# An antibody against a lysine-rich loop of an RlpA-like protein

Let's begin with a lysine. It sits in a positively charged loop of our target, an RlpA-like double-psi beta-barrel domain-containing protein from Flavobacterium. Our binder is an antibody Fv.

Target: MRSWQCVLACSLALLLFGCGASKSKQNLLKSQAEISFYADSFEGKRTASGSTFRQREKTAAHRTLAFGTKLKVVNTKNGKSVVVTITDRGPSKKSRELDLSKSAFLEIAESTSIGILKAEIYIIN

Starting antibody: VH: QVQLQESGPGLVKPSETLSLTCSVSGGSLSDQLWTWIRQPPGKGLEWVGYIEDDGYSEYNPSLKSRITISVAPSKNHFSLELTSMTAADTAVYYCARLNYFFGGYGHYWGQGTLVTVSS VL: DIVMTQSPVSLPVTPGEPASISCNSSQSLLKENNGGLVDWYLQKPGQSPKLMIYLISKRSFGVPDRFSGSGSGTDFTLKISRVEAEDVGVYYCMQDLEDPVTFGPGTRVDIK

A model of the two together, with the target as the first chain:
């Protein structure tokens, strides 16, 4: 039933402007990125963008991307994804692409005990 | 507070190897990028290179063949070796942690150490 | 390598007057989805450099609001609205967008 409903929806979408018309463009930033998360000691501290860091918000640090940039982060091990907004600079280590808020990390990781995960990262405009 | 201090010889003979150590106190090397910068007397700043706490490093291409930067996490310090010294390498050498966390609170420089190459 | 240039080389100022320092990069520091990484340092005589402005326009902790930074693309500016005696020294711009990290050659600010 689900595959047939998808086929019918795609057919109707071709008549109504295509199946993927509502999705934002996704540009691959990196296919094998190392990512980690903020330590709790950062809670409440001011980020490089001037915002207040909160572990419960879906945010990330990146060395060069403009503040406000949205990224889709896909854990390559399990296929889970999360959308984060760049609000901070870092990580200081250039071998690490992103530090996520803990809530964002836990949306795609089994636990924080893994420390670092591998991800595909897409820029969402 | 995090403090960085350079140590090593102030005088090096031409063709010999400079060896400098940066000692870090009030903080850990972990999850950070540690930098060497130099300044010839009366001249501007030149980035020498950096090392990450796990040993990954990058060097200024103009010096790359002569540089080794290393890290000793157990001693909480990192070091610079620069081989085949010439008079052009006379400079104040700084170690630094350059990051933007907390509106610049994470930005630390050592006081610098003058290294003179004399024959 | 990204070459950073600065003008003027030397800037004599009168206390209370404004000052402006320019920094130019050999290529755009604004790339697709890039926020730019341009910093300004002040080095007072006999001291290590001190971060004044980061991310083009943000004041480092403890930096007075008479300091401001601006710019985009290849052109960046540090302004001091009212120069004070403690502002004397050499100002460097720096880019950290690409390795190698590169500095401008410096602008010496002195009291007339």
């Amino acid at each position: 039933m689900r595959s047939w409903q998808c086929v019918l929806a795609c057919s109707l979408a071709l008549l109504l402007f295509g199946c993927g018309a509502s999705k934002s463009k996704q540009n691959l930033l990196k296919s094998q990125a190392e990512i980690s998360f903020y330590a709790d000691s950062f809670e409440g501290k001011r980020t490089a963008s001037g915002s207040t860091f909160r572990q419960r918000e879906k945010t990330a640090a990146h060395r060069t991307l403009a503040f406000g940039t949205k990224l889709k982060v896909v854990n390559t091990k399990n296929g889970k994804s999360v959308v984060v907004t760049i609000t901070d600079r870092g990580p200081s280590k250039k071998s690490r692409e992103l530090d996520l808020s803990k809530s964002a990390f836990l949306e795609i990781a089994e636990s924080t005990s893994i420390g670092i995960l591998k991800a595909e990262i897409y820029i969402i405009n | 507070q995090v403090q960085l201090q350079e140590s090593g010889p102030g005088l090096v003979k031409p063709s010999e190897t400079l060896s400098l150590t940066c000692s870090v106190s009030g903080g850990s090397l972990s999850d950070q990028l540690w930098t060497w910068i130099r300044q010839p007397p009366g001249k501007g700043l030149e980035w020498v290179g950096y090392i990450e706490d796990d040993g990954y490093s990058e060097y200024n291409p103009s010096l790359k063949s002569r540089i080794t930067i290393s890290v000793a996490p157990s001693k909480n310090h990192f070091s610079l070796e620069l081989t085949s010294m010439t008079a052009a390498d006379t400079a104040v050498y700084y170690c630094a942690r350059l990051n933007y966390f907390f509106g610049g609170y994470g930005h630390y420089w050592g006081q610098g150490t003058l290294v003179t190459v004399s024959s | 390598d990204i070459v950073m240039t600065q003008s003027p080389v030397s800037l004599p100022v009168t206390p209370g007057e404004p000052a402006s320092i320019s920094c130019n990069s050999s290529q755009s520091l604004l790339k697709e989805n890039n926020g730019g990484l341009v910093d300004w340092y002040l080095q007072k005589p006999g001291q290590s450099p001190k971060l004044m402005i980061y991310l083009i326009s943000k004041r480092s902790f403890g930096v007075p609001d008479r300091f401001s930074g601006s710019g985009s693309g290849t052109d960046f500016t540090l302004k001091i609205s009212r120069v004070e005696a403690e502002d004397v020294g050499v100002y460097y711009c720096m880019q950290d967008l690409e390795d190698p990290v590169t500095f401008g050659p410096g602008t010496r600010v002195d009291i007339k």

That lysine is Lys94, and its neighbours include Lys93 and Arg96. Target residues carry no prefix, while H: and L: mark the antibody's heavy and light chains, each numbered sequentially. Every structure and effect here comes from computational prediction, not measurement. We compare each mutant with the parent, the best design so far.

## H:D53Y

H:Asp53, in CDR-H2, forms a salt bridge with Lys93. With tyrosine there, the mutant ranks far lower and has no reliable pose. The likely cost is the missing negative charge.

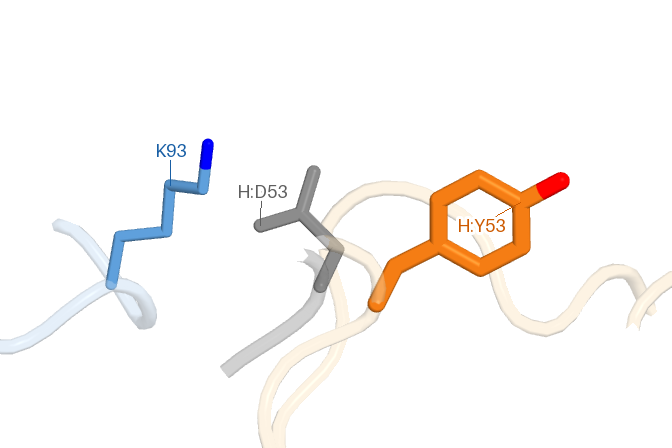
H:D53Y beside Lys93, with the old side chain gray, the new one orange and the target blue. Each close-up shows one of several predicted models, with close polar atoms joined by dashes; the discussion ignores those that don't recur across predictions.

## H:D31R, L:N33Y, L:D99L

H:Asp31 pairs with Arg96, and L:Asp99 with Lys94. L:Asn33 touches Ile123 and bonds backbone to backbone with Ala66. The modelled interaction gets weaker, and the pose becomes uncertain. Removing acids and adding arginine probably suits this basic loop poorly.

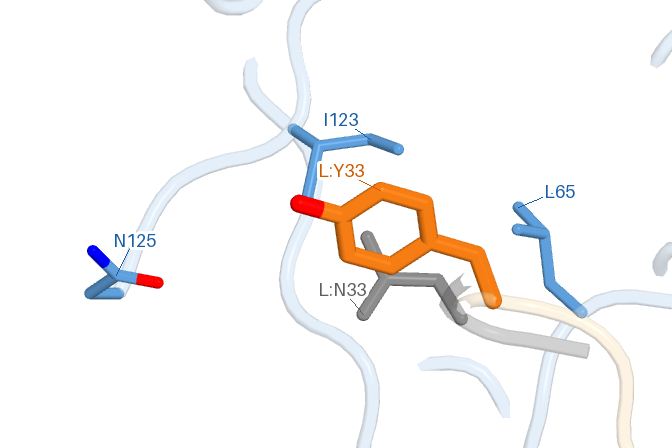
L:N33Y with Leu65, Ile123 and Asn125.

## H:G103V

H:Gly103, in CDR-H3, only grazes Arg46. Valine is predicted to boost binding, and this mutant becomes the parent. The pose shifts, yet the valine finds no consistent partner, so contacts don't explain the gain. Perhaps it restrains a flexible loop.

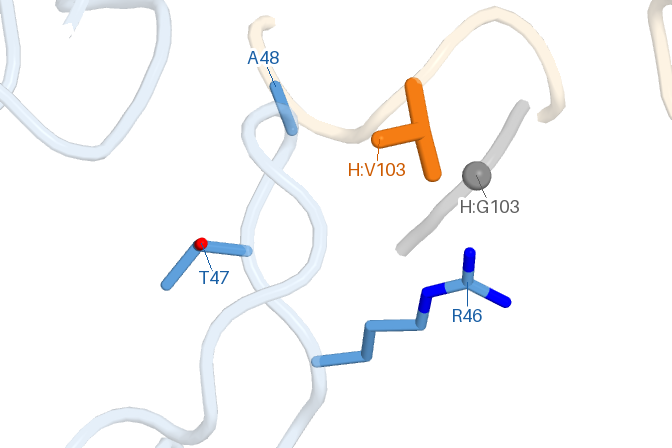
H:G103V with Arg46, Thr47 and Ala48.

## L:D96L

Now to Lys94, which forms a salt bridge with L:Asp96 in CDR-L3. Leucine is predicted to diminish binding sharply, and no dependable pose emerges. Though similar in size to aspartate, it cannot balance the lysine's charge.

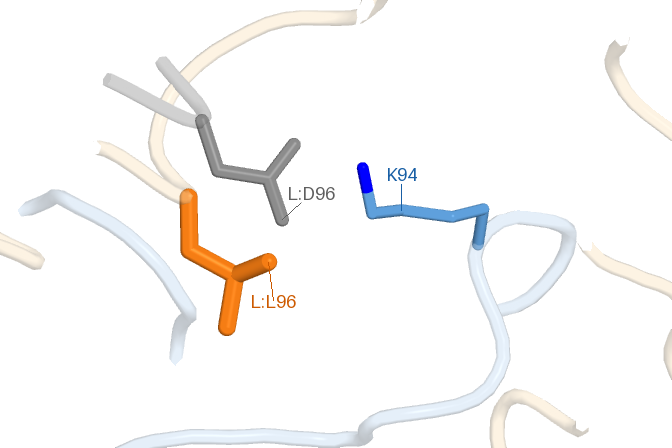
L:D96L with Lys94.

## H:D53V, L:G35E, L:G36L

H:Asp53 pairs with Lys93. In CDR-L1, L:Gly35 makes a backbone hydrogen bond with Thr64, which L:Gly36 brushes. This mutant ranks much lower, without a trustworthy pose. Lost charge, crowding where the glycines were, or both could be responsible.

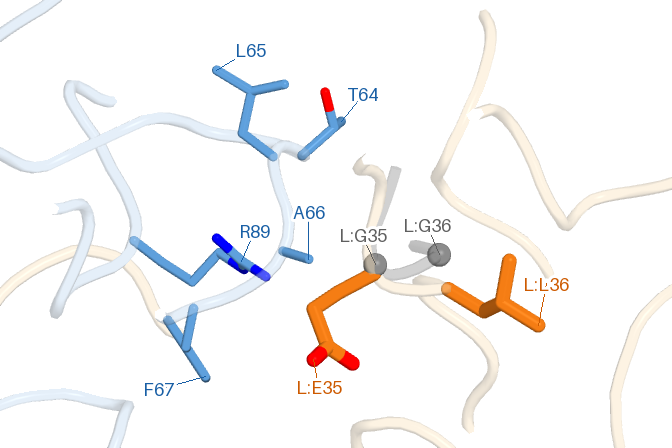
L:G35E and L:G36L with Thr64, Leu65, Ala66, Phe67 and Arg89.

## H:F101R, H:G104D, L:N34R

H:Phe101 lies against Arg89, Gly90 and Pro91, H:Gly104 has no regular partner, and L:Asn34 hydrogen-bonds to Thr64. The modelled interaction gets stronger, so we keep all three mutations.

In a shifted pose, H:Arg101 rests on Phe42 and bonds through its backbone to Ser92. L:Arg34 lies along Thr64 and Leu65, while H:Asp104 stays unengaged. H:Tyr56 gains Ser95 and H:Tyr100 gains Ser92, though H:Asp54 loses Lys93. Arginine's long side chain may serve for packing here, but we cannot credit any single mutation.

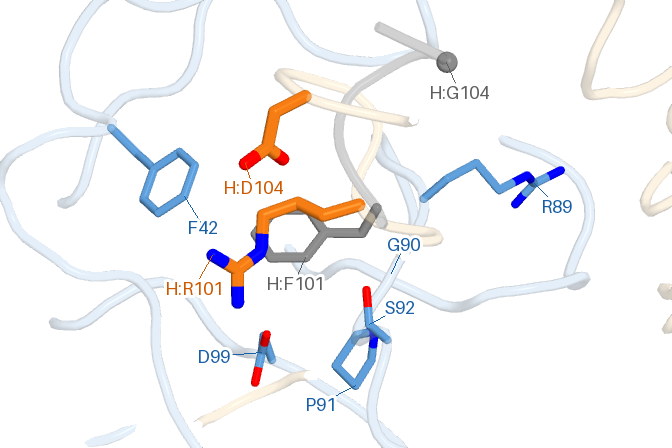
H:F101R and H:G104D with Phe42, Arg89, Gly90, Pro91 and Ser92.

## H:Y50G, H:D53S, L:L55I

H:Tyr50 sits against Lys94, H:Asp53 pairs with Lys93, and L:Leu55 meets Arg89. The combination ranks lower. Isoleucine still reaches Arg89, but the glycine and serine disengage. H:Glu52 and H:Asp54 take up salt bridges with Lys93, apparently without making good the losses.

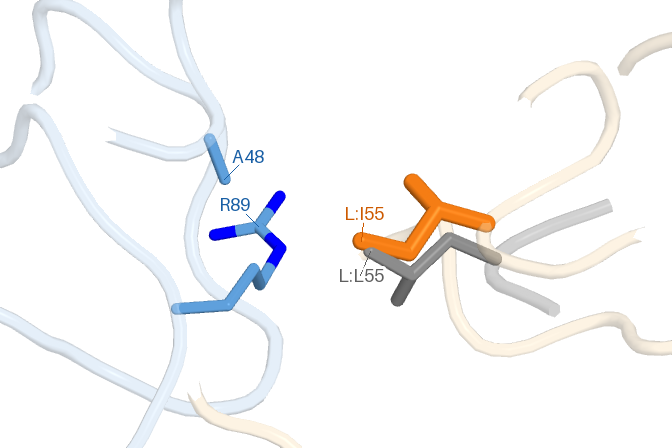
L:L55I with Ala48 and Arg89.

## H:Q32Y, H:L33S, H:L98F

H:Gln32 skims Ser92 and Lys93, H:Leu33 rests on Lys94, and H:Leu98 grazes Ser92. Together the mutations are predicted to boost binding, and we carry them forward. The new side chains hardly touch the target, but H:Arg101 now packs against Ser92 and H:Phe102 against Arg89, while some hydrogen bonds to Ser92 go. The benefit may be indirect, through the seating of CDR-H3.

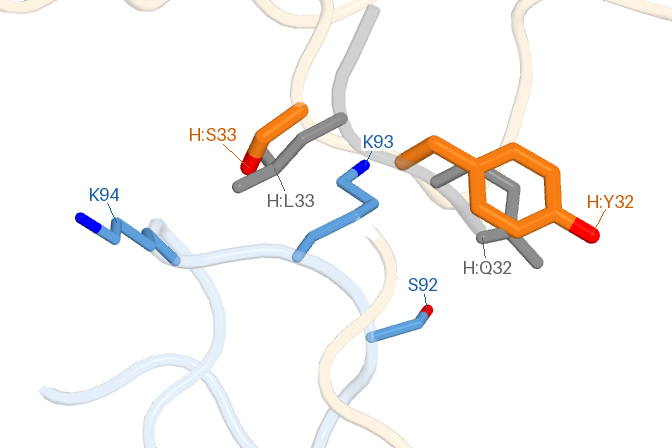
H:L33S and H:Q32Y with Ser92, Lys93 and Lys94.

## H:E52Q, H:Y56M, L:D99E

H:Glu52 hydrogen-bonds to Ser95 and the Lys94 backbone, H:Tyr56 lies on Ser95, and L:Asp99 pairs with Lys94. The modelled interaction gets much weaker. Those contacts all survive, so they explain little. H:Arg101, however, leaves Phe42 and Ser92, and losing the charge at H:52 may also matter.

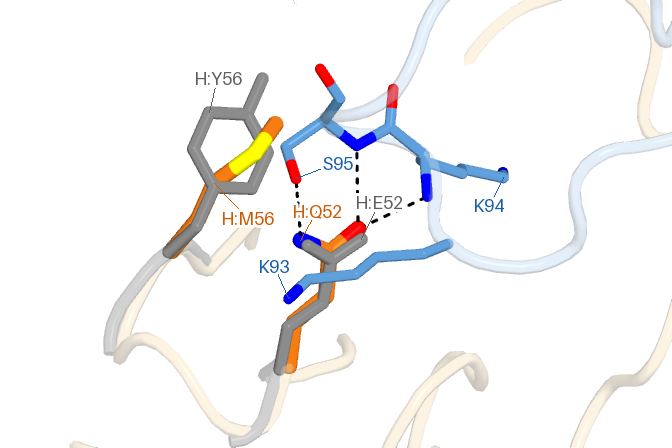
H:E52Q and H:Y56M with Lys93, Lys94 and Ser95.

## H:V103L, L:R34V, L:V101Q

In this parent, H:Val103 nestles against Phe42 and Lys45, L:Arg34 lies on Thr64, and L:Val101 is just within reach of Lys94. The mutant ranks lower. Leucine makes no lasting contact, L:Val34 only brushes Thr64, and glutamine stays marginal. H:Phe102 also loses Arg89. Reduced packing is a plausible cause.

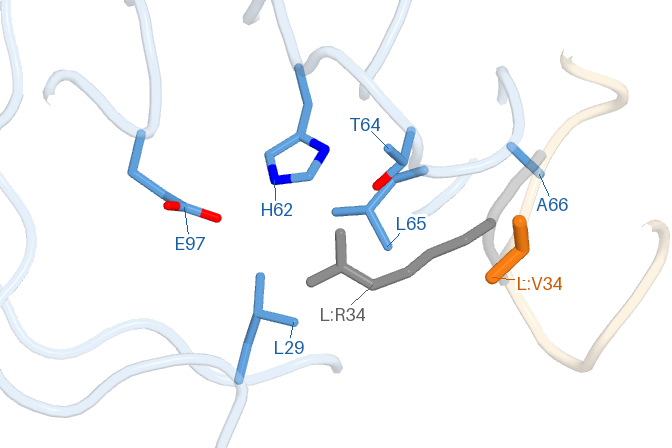
L:R34V with Thr64, Leu65 and Ala66.

## H:Y32P, H:Y100V, L:G35V

H:Tyr32 grazes Ser92 and Lys93, H:Tyr100 contacts Arg63 and Lys94, and L:Gly35 bonds to Thr64. These mutations are predicted to diminish binding greatly. L:Val35 keeps the backbone bond, but H:Val100 engages only Ser92, and H:Asp31 loses its salt bridge. Valine probably lacks tyrosine's reach, and proline may distort CDR-H1.

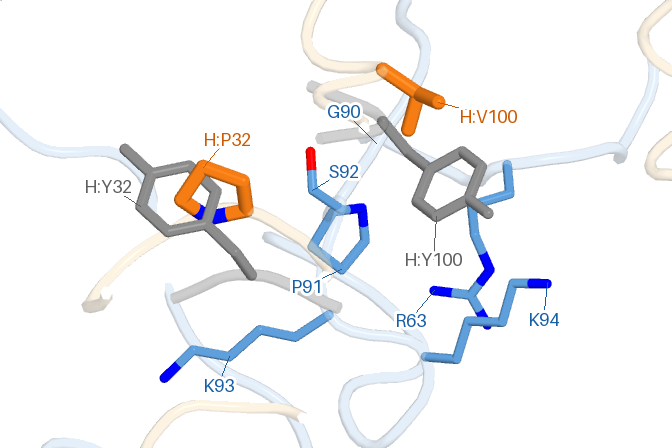
H:Y100V and H:Y32P with Arg63, Ser92, Lys93 and Lys94.

## H:F102I, L:G35T, L:V101L

H:Phe102 covers Thr47, Ala48 and Arg89, with a backbone bond to that arginine. L:Gly35 bonds to Thr64, and L:Val101 skims Lys94. Here the modelled interaction gets weaker. The light-chain contacts persist, while isoleucine keeps Thr47 and Ala48 but loses Arg89. A flat ring may fit the arginine better.

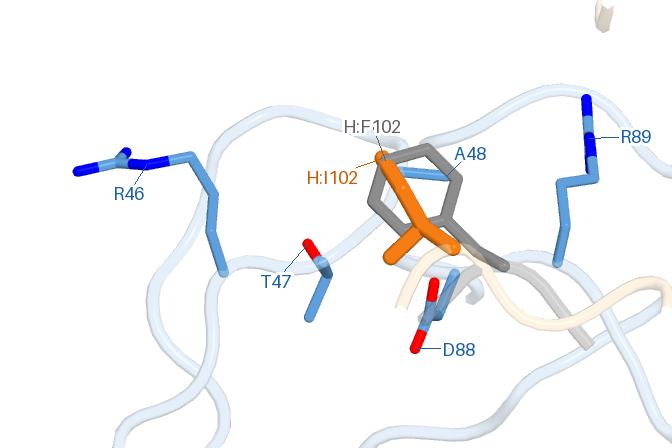
H:F102I with Thr47, Ala48 and Arg89.

## H:D31S, H:Y32F, H:F98L

H:Asp31 pairs with Arg96 and bonds through its backbone to Ser92, which H:Tyr32 and H:Phe98 touch lightly. This set ranks lower. H:Phe32 settles onto Ser92 and H:Leu98 stays peripheral, but serine loses both of the aspartate's interactions, a likely contributor.

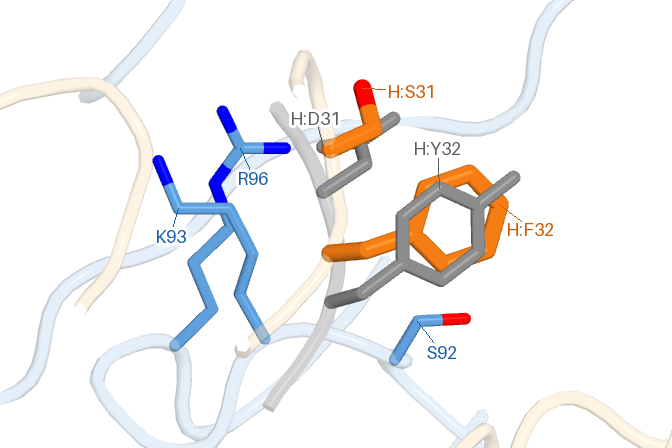
H:D31S and H:Y32F with Ser92, Lys93 and Arg96.

## H:E52K, L:N33D, L:K58Y

H:Glu52 grips the stretch from Lys93 to Ser95, L:Asn33 bonds to the Ala66 backbone, and L:Lys58 grazes Ala48. The mutant ranks far lower, with no credible pose. A new lysine facing the target's lysines suggests repulsion, though the other mutations may contribute.

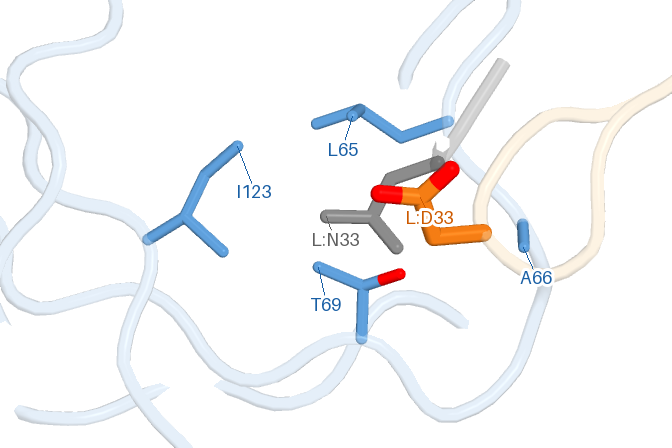
L:N33D, laid onto the parent's pose, with Leu65, Ala66, Thr69 and Ile123.

## H:D31I

Here only H:Asp31 changes, the partner of Arg96 and Ser92. The modelled interaction gets far weaker. Isoleucine merely brushes Ser92 and Lys93, and CDR-H3 loses packing on Ser92 and Arg89. The aspartate seems to supply charge and help position its neighbours.

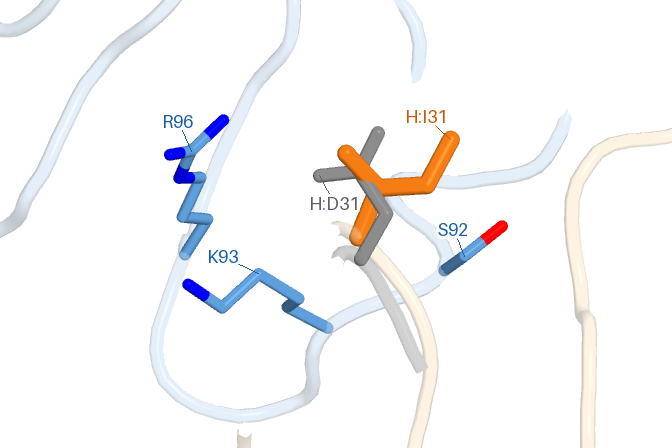
H:D31I with Ser92, Lys93 and Arg96.

## L:L55A

L:Leu55, in CDR-L2, leans on Arg89. Trimming it to alanine is predicted to diminish binding. That contact vanishes, as do the H:Asp31 salt bridge and the H:Phe102 backbone bond. Alanine is presumably too short to support the arginine.

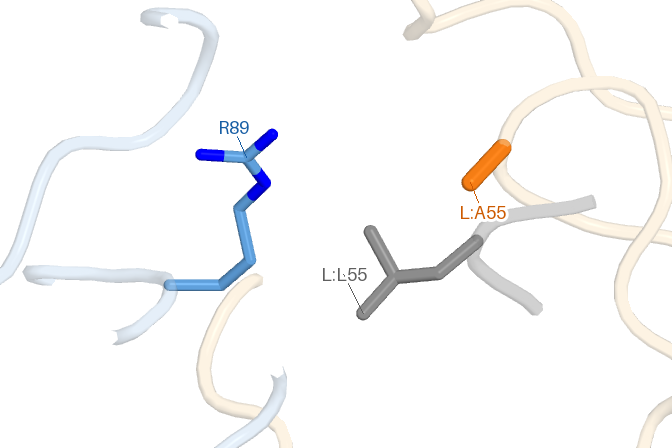
L:L55A with Arg89.

## H:D31P, H:F102I, L:D96S

H:Asp31 pairs with Arg96, H:Phe102 holds Arg89, and L:Asp96 pairs with Lys94. The mutant ranks much lower and cannot be placed with confidence. Both acids have proved sensitive on their own, so their removal is a likely cause.

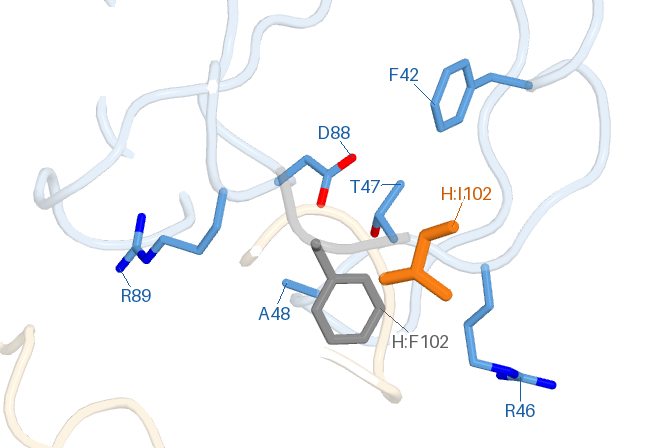
H:F102I with Phe42, Thr47, Ala48 and Arg89.

## What this target wants

The best design carries H:Q32Y, H:L33S, H:L98F, H:F101R, H:G103V, H:G104D and L:N34R. It ranks far higher than the start, with a confidently predicted interface.

Best design: VH: QVQLQESGPGLVKPSETLSLTCSVSGGSLSDYSWTWIRQPPGKGLEWVGYIEDDGYSEYNPSLKSRITISVAPSKNHFSLELTSMTAADTAVYYCARFNYRFVDYGHYWGQGTLVTVSS VL: DIVMTQSPVSLPVTPGEPASISCNSSQSLLKENRGGLVDWYLQKPGQSPKLMIYLISKRSFGVPDRFSGSGSGTDFTLKISRVEAEDVGVYYCMQDLEDPVTFGPGTRVDIK

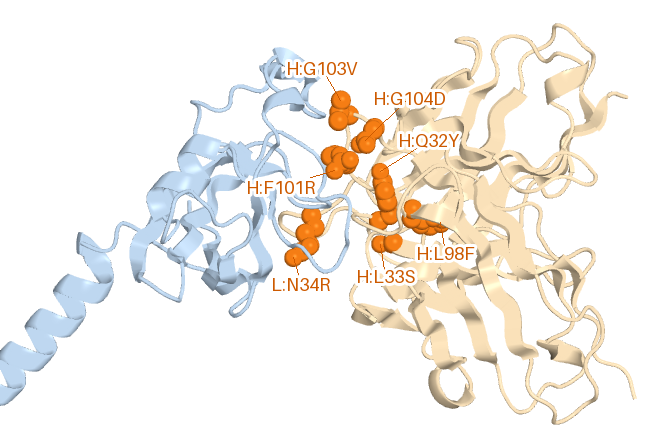
The whole complex, with the target pale blue, the antibody pale orange and the mutated side chains as orange spheres.

So what do the predictions favor? First, acids facing the basic loop: H:Asp31 for Arg96, H:Asp53 for Lys93 and L:Asp96 for Lys94, each supported by a single mutation. H:Glu52 and L:Asp99 belong to the same network, though they change only in combinations.

Second, they favor side chains large enough to pack: L:Leu55 against Arg89 and, less certainly, aromatic H:Phe102 there too, with H:Tyr50 and H:Tyr100 against Lys94. Valine beats glycine at H:103 and, in the best design, joins H:Arg101 on Phe42. In CDR-L1, L:Arg34 packs against Thr64, while L:Asn33 and L:Gly35 provide backbone bonds to Ala66 and Thr64.

The predictions argue against neutralizing or reversing those acids, or shrinking the side chains around Arg89 and Lys94. Positive charge need not be avoided everywhere, since the best design gains arginines beside uncharged target residues.